Engineer: The target is alkyl hydroperoxide reductase from Cytophagia.

Target sequence: MNSPQTPQNIFPNWIRGLLLAATAYNILWGILIGWFPETFYQWVTETKNAAPSIIEWQGKAVLAMAAAYLACAIHPGKFWYLAFFGALTKLGGGIWFYYTILEQEVGKKGIFHLLMNDAIWIPFFVFIGFRALAYKKAKREMPPEEPA

Starting minibinder: SEPEKVFKELMSIYDDFDAALSEAQKKIEDAIRAAGGDDEDDKLYADDIFANGARFLVLALLLNYYVYFVLLN

Co-folded model of the target and the binder:
């Protein structure tokens, strides 16, 4: 591999921008789910059933992850691993939601939620996490600064 | 077709947003230069990150619209 001697930086501006977009996106959906759980639940399941109380906590978890993405964007050297945690929570949360909330009965709105709020984000967070890991590995293997 | 027409309209909306954002970034850069005469890389760097964030968020929201009203309709 004819790679550069050192990575340029842990995250370029576009990755930090993407993490800020993820922050804002999770704030929007986290507020909707957490503070309007009946509306979200009835919409996503396409039913008139009462929302289980877990939906409110789902919204709070989405907001907590927005804070994680913000921390990752602001201090990537310290919080880079939260990108991987984000990918895991999107994957696990999506599987949980499909089986527990949708009960494997997905309509148009359930597909939209799983795709746009979980699945589409996973490849980006995995990429971001591995970029940070590669940077940290390269920096640990970097020889001491050479004398001028 | 209707899906293609909607896609073109959404991309036109993004192009207008991108142009407006780029113009705003340029005005901020010019104002900083006029006020101080110095390049403050940290300020321009932070503004670039926020601008990229805004672009990605708008794209995500436009994609939400397309997926919901066109692809899953």
């Amino acid at each position: 591999m004819n790679s550069p001697q050192t990575p340029q930086n842990i995250f370029p501006n576009w990755i930090r921008g993407l993490l800020l977009a993820a922050t804002a996106y999770n704030i929007l959906w986290g507020i909707l789910i957490g503070w309007f759980p009946e509306t979200f639940y009835q919409w996503v399941t396409e039913t008139k059933n009462a929302a289980p109380s877990i939906i409110e906590w789902q919204g709070k978890a989405v907001l907590a992850m927005a804070a994680a993405y913000l921390a990752c964007a602001i201090h990537p050297g310290k919080f880079w691993y939260l990108a991987f945690f984000g990918a895991l929570t999107k994957l696990g949360g999506g599987i949980w939601f499909y089986y527990t909330i949708l009960e494997q009965e997905v309509g148009k709105k359930g597909i939209f939620h799983l795709l746009m709020n979980d699945a589409i984000w996973i490849p980006f967070f995995v990429f971001i996490g591995f970029r940070a890991l590669a940077y940290k590995k390269a920096k640990r293997e970097m020889p001491p600064e050479e004398p001028a | 077709s209707e899906p293609e027409k909607v896609f073109k309209e959404l991309m036109s909306i993004y192009d207008d947003f991108d142009a407006a954002l780029s113009e705003a970034q340029k005005k901020i850069e010019d104002a900083i230069r006029a006020a101080g005469g110095d390049d403050e890389d940290d300020k321009l760097y932070a503004d670039d990150i926020f601008a990229n964030g805004a672009r990605f968020l708008v794209l995500a929201l436009l994609l939400n619209y397309y997926v919901y009203f066109v692809l899953l309709n």

All structures and effects on binding here are computed from a model's assessment of the interface, not measured.

What does Tyr45Phe/Phe56Val do to the starting binder?

Analyst: It is predicted to bind far more weakly. On the binder's second helix, Tyr45 hydrogen-bonds to target Asn13, and Phe56 rests against target Trp14 and Leu18. The swaps remove a hydroxyl and an aromatic ring, leaving no reliable pose. Either loss could be responsible.

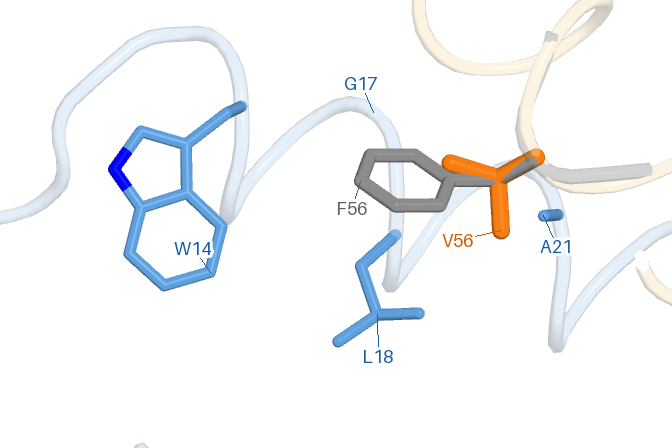
Phe56Val near target Trp14 and Leu18, with the old side chain gray, the new one orange and target residues blue. In every panel, a dashed line is a polar contact in that particular model; the text follows the consensus of the predictions, so the two can differ.

Engineer: What about Ile49Ser/Val67Phe?

Analyst: The calculation strongly disfavors it and cannot place the binder with confidence. Binder Ile49 originally meets target Asn13 and Arg16, while Val67, farther along the same helix, meets target Met116. Serine may offer too little nonpolar surface, or phenylalanine too much bulk.

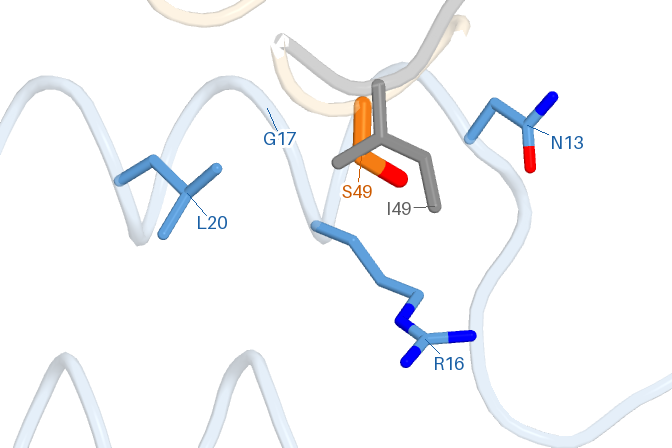
Ile49Ser, laid onto the earlier pose, beside target Asn13 and Arg16.

Engineer: And Gly53Gln/Asn64Ile?

Analyst: The modelled interface deteriorates sharply. Binder Gly53 just grazes target Gly17 and Ala21, so glutamine may not fit there. Isoleucine also cannot make the hydrogen bond from binder Asn64 to target Tyr25. With the new pose uncertain, both explanations are inferences.

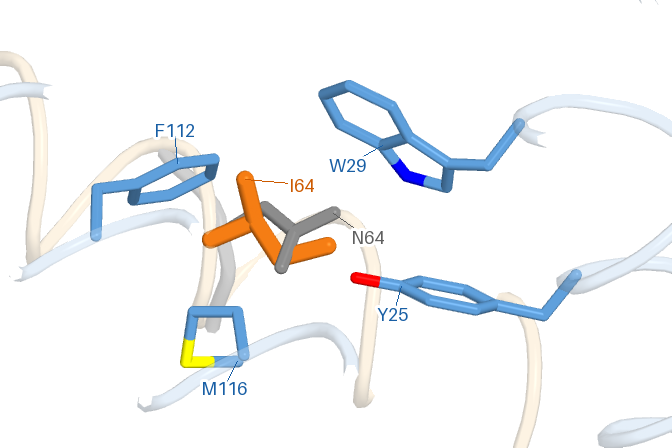
Asn64Ile, laid onto the earlier pose, beside target Tyr25 and Phe112.

Engineer: How does Ile49Tyr/Tyr68Val fare?

Analyst: The predicted effect is strongly negative, and no dependable arrangement emerges. Binder Tyr68 hydrogen-bonds to target Trp43 and lies against it and target Lys108, Lys109 and Phe112. Valine has neither that reach nor the hydroxyl, though the larger ring at binder position 49 could also hurt.

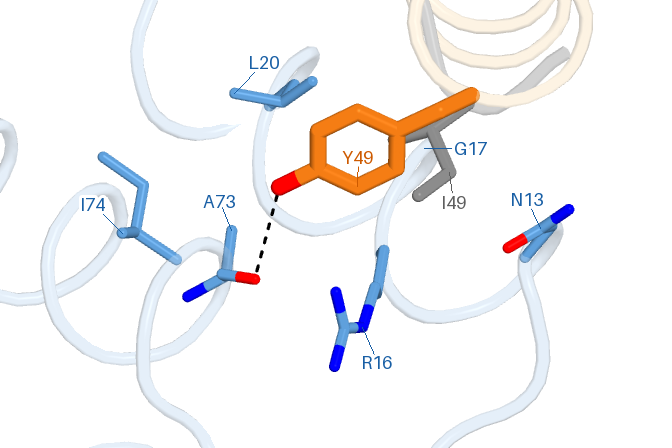
Ile49Tyr near target Asn13, Arg16 and Leu20.

Engineer: What happens with Leu57Ala alone?

Analyst: Predicted binding is much weaker, without a settled pose. Binder Leu57 sits against target Ala24 and Tyr25 in the middle of the interface. Alanine's methyl group probably cannot fill that space.

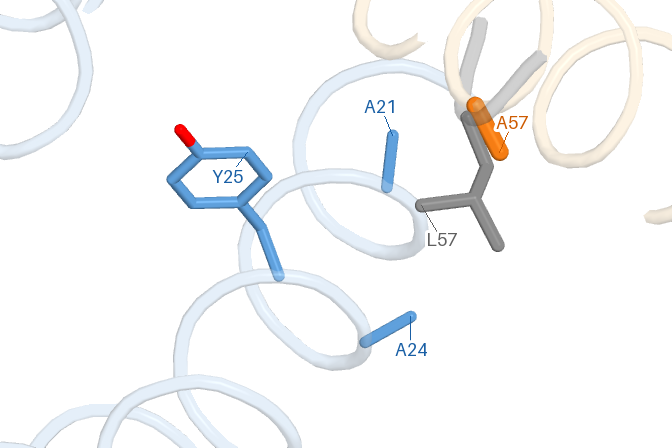
Leu57Ala facing target Ala21, Ala24 and Tyr25.

Engineer: How about Tyr68Phe/Leu72Phe?

Analyst: This design is heavily disfavored by the calculation, and its placement is unclear. Binder position 68 loses its hydroxyl, the likely partner of target Trp43. Binder Leu72, which nestles against target Lys108, Ile111 and Phe112, becomes larger and more rigid. The two effects cannot be separated.

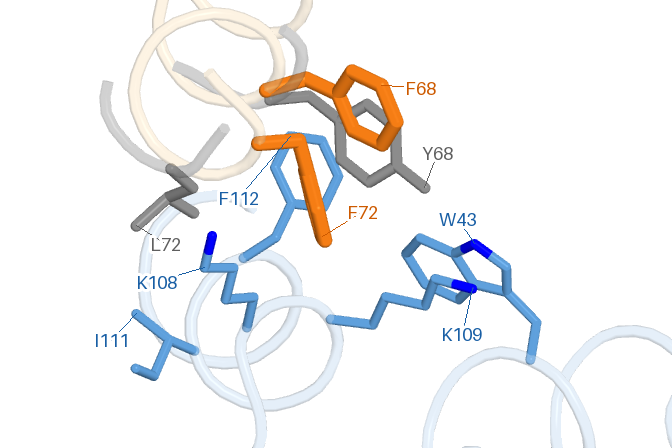
Tyr68Phe/Leu72Phe among target Trp43, Lys108, Ile111 and Phe112.

Engineer: What comes of Ile49Tyr/Gly53Leu?

Analyst: It is predicted to bind much more weakly. Both swaps add bulk on neighboring turns of the binder helix, opposite the target stretch from Asn13 to Ala21. They may hold the helices apart, but there is no trustworthy pose to confirm it.

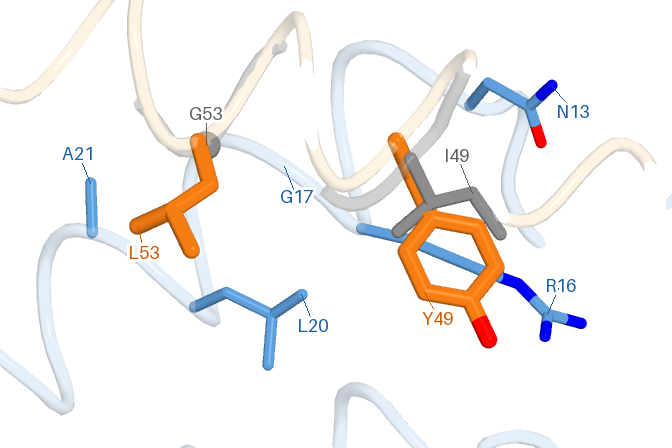
Ile49Tyr/Gly53Leu opposite target Asn13, Arg16, Gly17 and Ala21.

Engineer: And Phe56Asp?

Analyst: The modelled interface deteriorates greatly, leaving no convincing pose. A short, charged side chain replaces the ring that covers target Trp14 and Leu18. Burying a carboxylate against those nonpolar residues is probably costly.

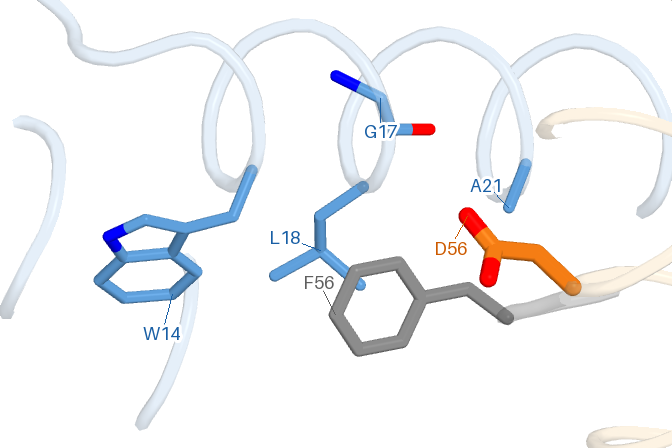
Phe56Asp, laid onto the earlier pose, near target Trp14 and Leu18.

Engineer: What does Asp48Gly do?

Analyst: The predicted effect is neutral. Binder Asp48 hydrogen-bonds to target Asn13, whereas glycine makes no lasting contact, so that bond appears dispensable. The starting design remains the current lead.

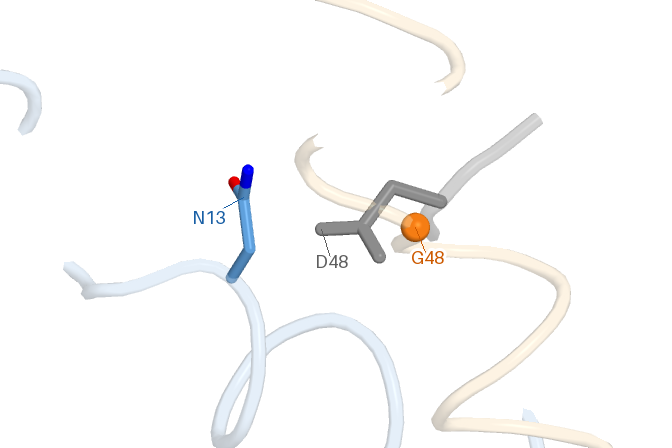
Asp48Gly beside target Asn13.

Engineer: How does Asn64Met compare?

Analyst: Predicted binding is about the same, and the swap is not kept. Methionine gives up the hydrogen bond to target Tyr25 but lies against target Tyr25, Trp29, Phe112 and Met116. Binder Val67 gains contact with target Phe112, while binder Tyr45 stops packing against target Asn13. The added nonpolar contact may offset the losses.

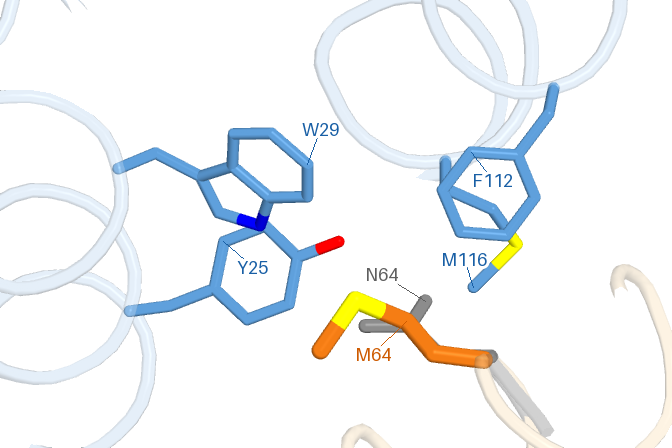
Asn64Met among target Tyr25, Trp29, Phe112 and Met116.

Engineer: What about Asp48Phe?

Analyst: The calculation strongly disfavors it and finds no reliable placement. Losing the bond to target Asn13 is an unlikely cause, since glycine loses it too. More plausibly, a large hydrophobic ring suits this polar spot poorly.

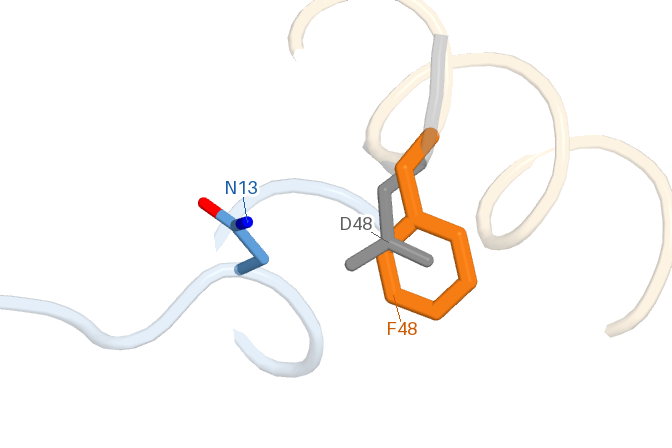
Asp48Phe beside target Asn13.

Engineer: And Leu57Ala/Asn73Gln?

Analyst: The predicted effect is strongly negative, with the pose unresolved. Asn73, at the binder's tail, only brushes target Lys108. Leu57Ala is already damaging alone, so shortening the side chain facing target Ala24 and Tyr25 probably suffices to explain this.

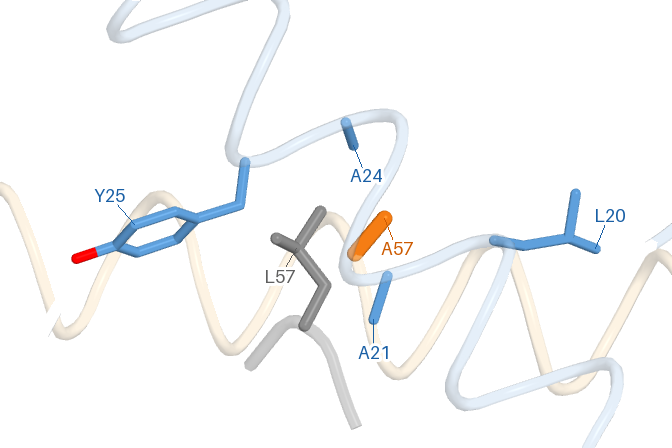
Leu57Ala near target Leu20, Ala24 and Tyr25.

Engineer: What does Phe56Ile give?

Analyst: Much weaker predicted binding. Isoleucine keeps contact with target Leu18 and reaches target Ala21, but loses target Trp14. The seemingly dispensable bond from binder Asp48 to target Asn13 also goes. Hydrophobicity alone appears insufficient here, and the broad ring against the tryptophan probably matters.

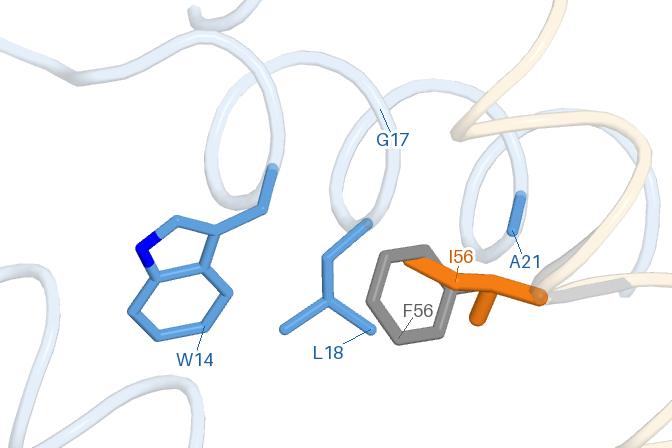
Phe56Ile with target Trp14, Leu18 and Ala21.

Engineer: How does Asp47Val/Ala60Ile fare?

Analyst: The modelled interface improves greatly, and this design becomes the current lead. Binder Ala60 touches target Tyr25, while isoleucine also reaches target Trp121, plausibly filling space between the aromatics. Binder Asp48 gains packing against target Asn13, and binder Leu57 loses target Tyr25. Neither residue at binder position 47 has a steady target contact, so Ile60 is the likelier cause, but no design separates the swaps.

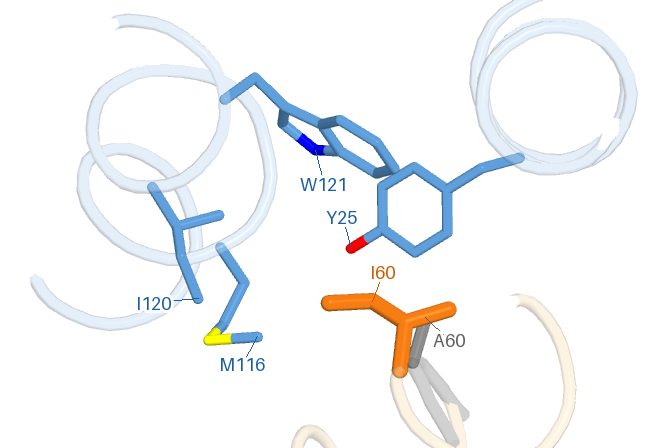
Ala60Ile among target Tyr25, Met116, Ile120 and Trp121.

Engineer: With those two swaps carried forward, what does Leu44Met do?

Analyst: The modelled interface is essentially unchanged, so leucine stays. Neither side chain at this position, early in the binder's second helix, consistently reaches the target.

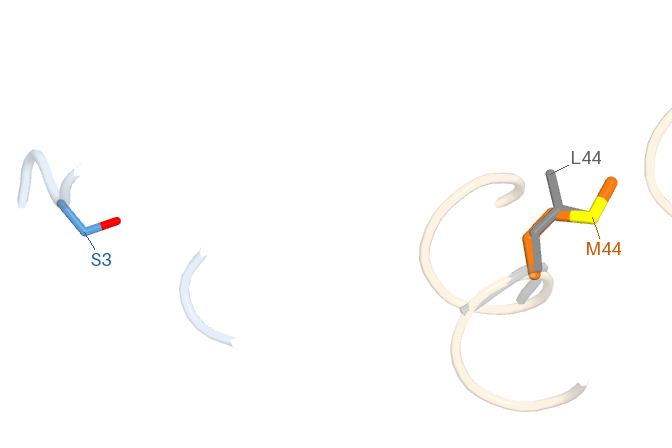
Leu44Met with target Ser3.

Engineer: And Asp48Gln/Asn52Asp?

Analyst: The calculation is indifferent, and the current lead stands. Binder Gln48 keeps the hydrogen bond to target Asn13, though not the packing. Binder Asp52 meets target Trp14 as the similarly sized asparagine does.

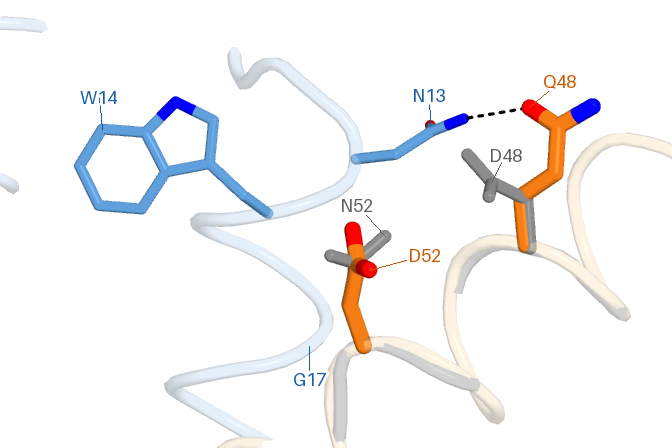
Asp48Gln/Asn52Asp beside target Asn13 and Trp14.

Engineer: What about Leu63Val?

Analyst: It is predicted to bind about as tightly and is not carried forward. Both side chains touch target Met116, so a smaller branched hydrophobe seems adequate.

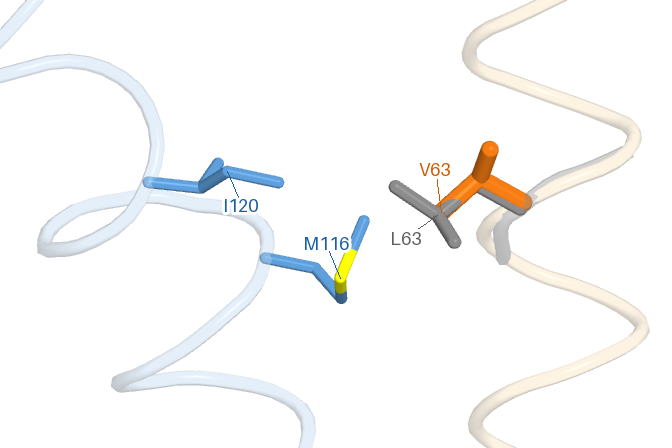
Leu63Val near target Met116 and Ile120.

Engineer: How does Phe56Leu/Tyr68Phe compare?

Analyst: The predicted effect is strongly negative, with no credible pose. In the current lead, binder Phe56 covers target Trp14 and Leu18. Binder Tyr68 lies against target Trp43, Lys108, Lys109 and Phe112, with a backbone hydrogen bond to that Lys108. Losing the ring at position 56 fits the earlier results, although the missing hydroxyl could contribute.

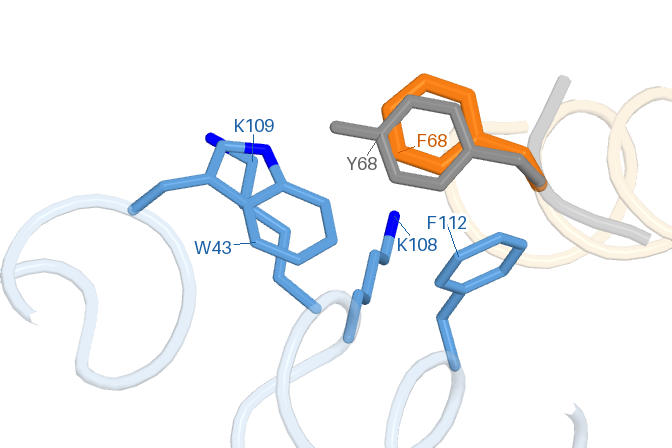
Tyr68Phe among target Trp43, Lys108, Lys109 and Phe112.

Engineer: What happens with Tyr45Gln?

Analyst: It is predicted to bind more tightly and becomes the current lead. Binder Tyr45 hydrogen-bonds to and rests against target Asn9 and Asn13, whereas glutamine retains only the bond to Asn13. The contacts do not explain the gain.

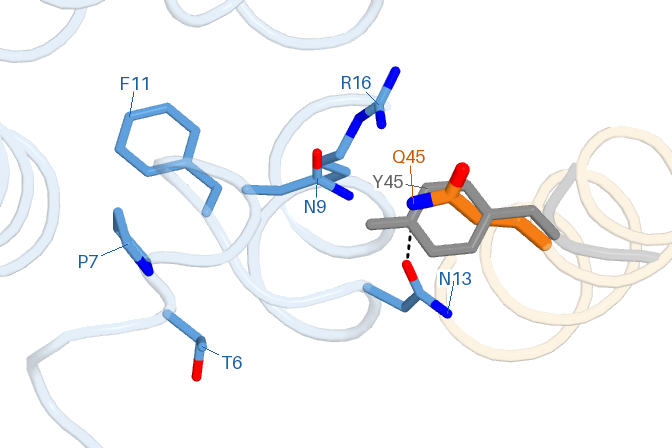
Tyr45Gln near target Asn9, Asn13 and Arg16.

Engineer: Which design is best overall?

Analyst: The one carrying Tyr45Gln/Asp47Val/Ala60Ile. It is predicted to bind far more tightly than the start, with a confidently modelled interface.

Its sequence: SEPEKVFKELMSIYDDFDAALSEAQKKIEDAIRAAGGDDEDDKLQAVDIFANGARFLVLILLLNYYVYFVLLN

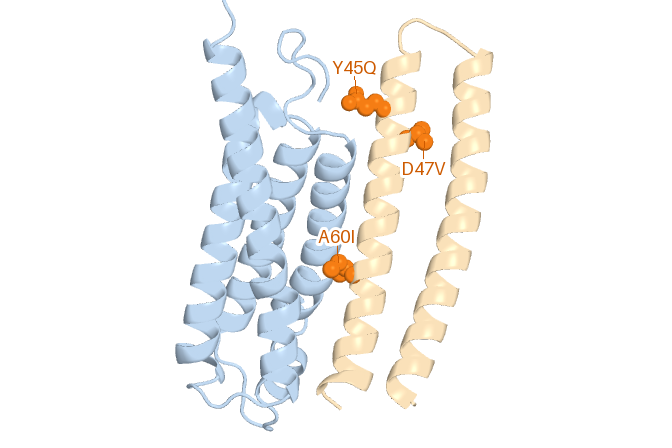
The whole complex, with the target pale blue, the binder pale orange and the Tyr45Gln/Asp47Val/Ala60Ile side chains as orange spheres.

Engineer: What does this target want from a binder?

Analyst: The predictions favor a helix with a closely fitted hydrophobic middle. The clearest preferences are for binder Phe56 against target Trp14 and Leu18, and for leucine over alanine at binder position 57, by target Ala24. Binder Ile60, spanning target Tyr25 and Trp121, is favored in combination with Val47.

Near target Asn13, the predictions favor glutamine over tyrosine at binder position 45 and accept a small or polar residue at 48. Binder position 63 takes leucine or valine, and 64 takes either a hydrogen-bonding asparagine or a nonpolar methionine. Binder Ile49, Gly53, Val67, Tyr68 and Leu72 look worth retaining, though that evidence comes only from paired swaps.

The changes to avoid in the binder, as the calculations have it, are replacing the ring at 56 with an aliphatic or acidic side chain, trimming 57 to alanine, putting phenylalanine at 48 and, less certainly, adding bulk at 49 and 53.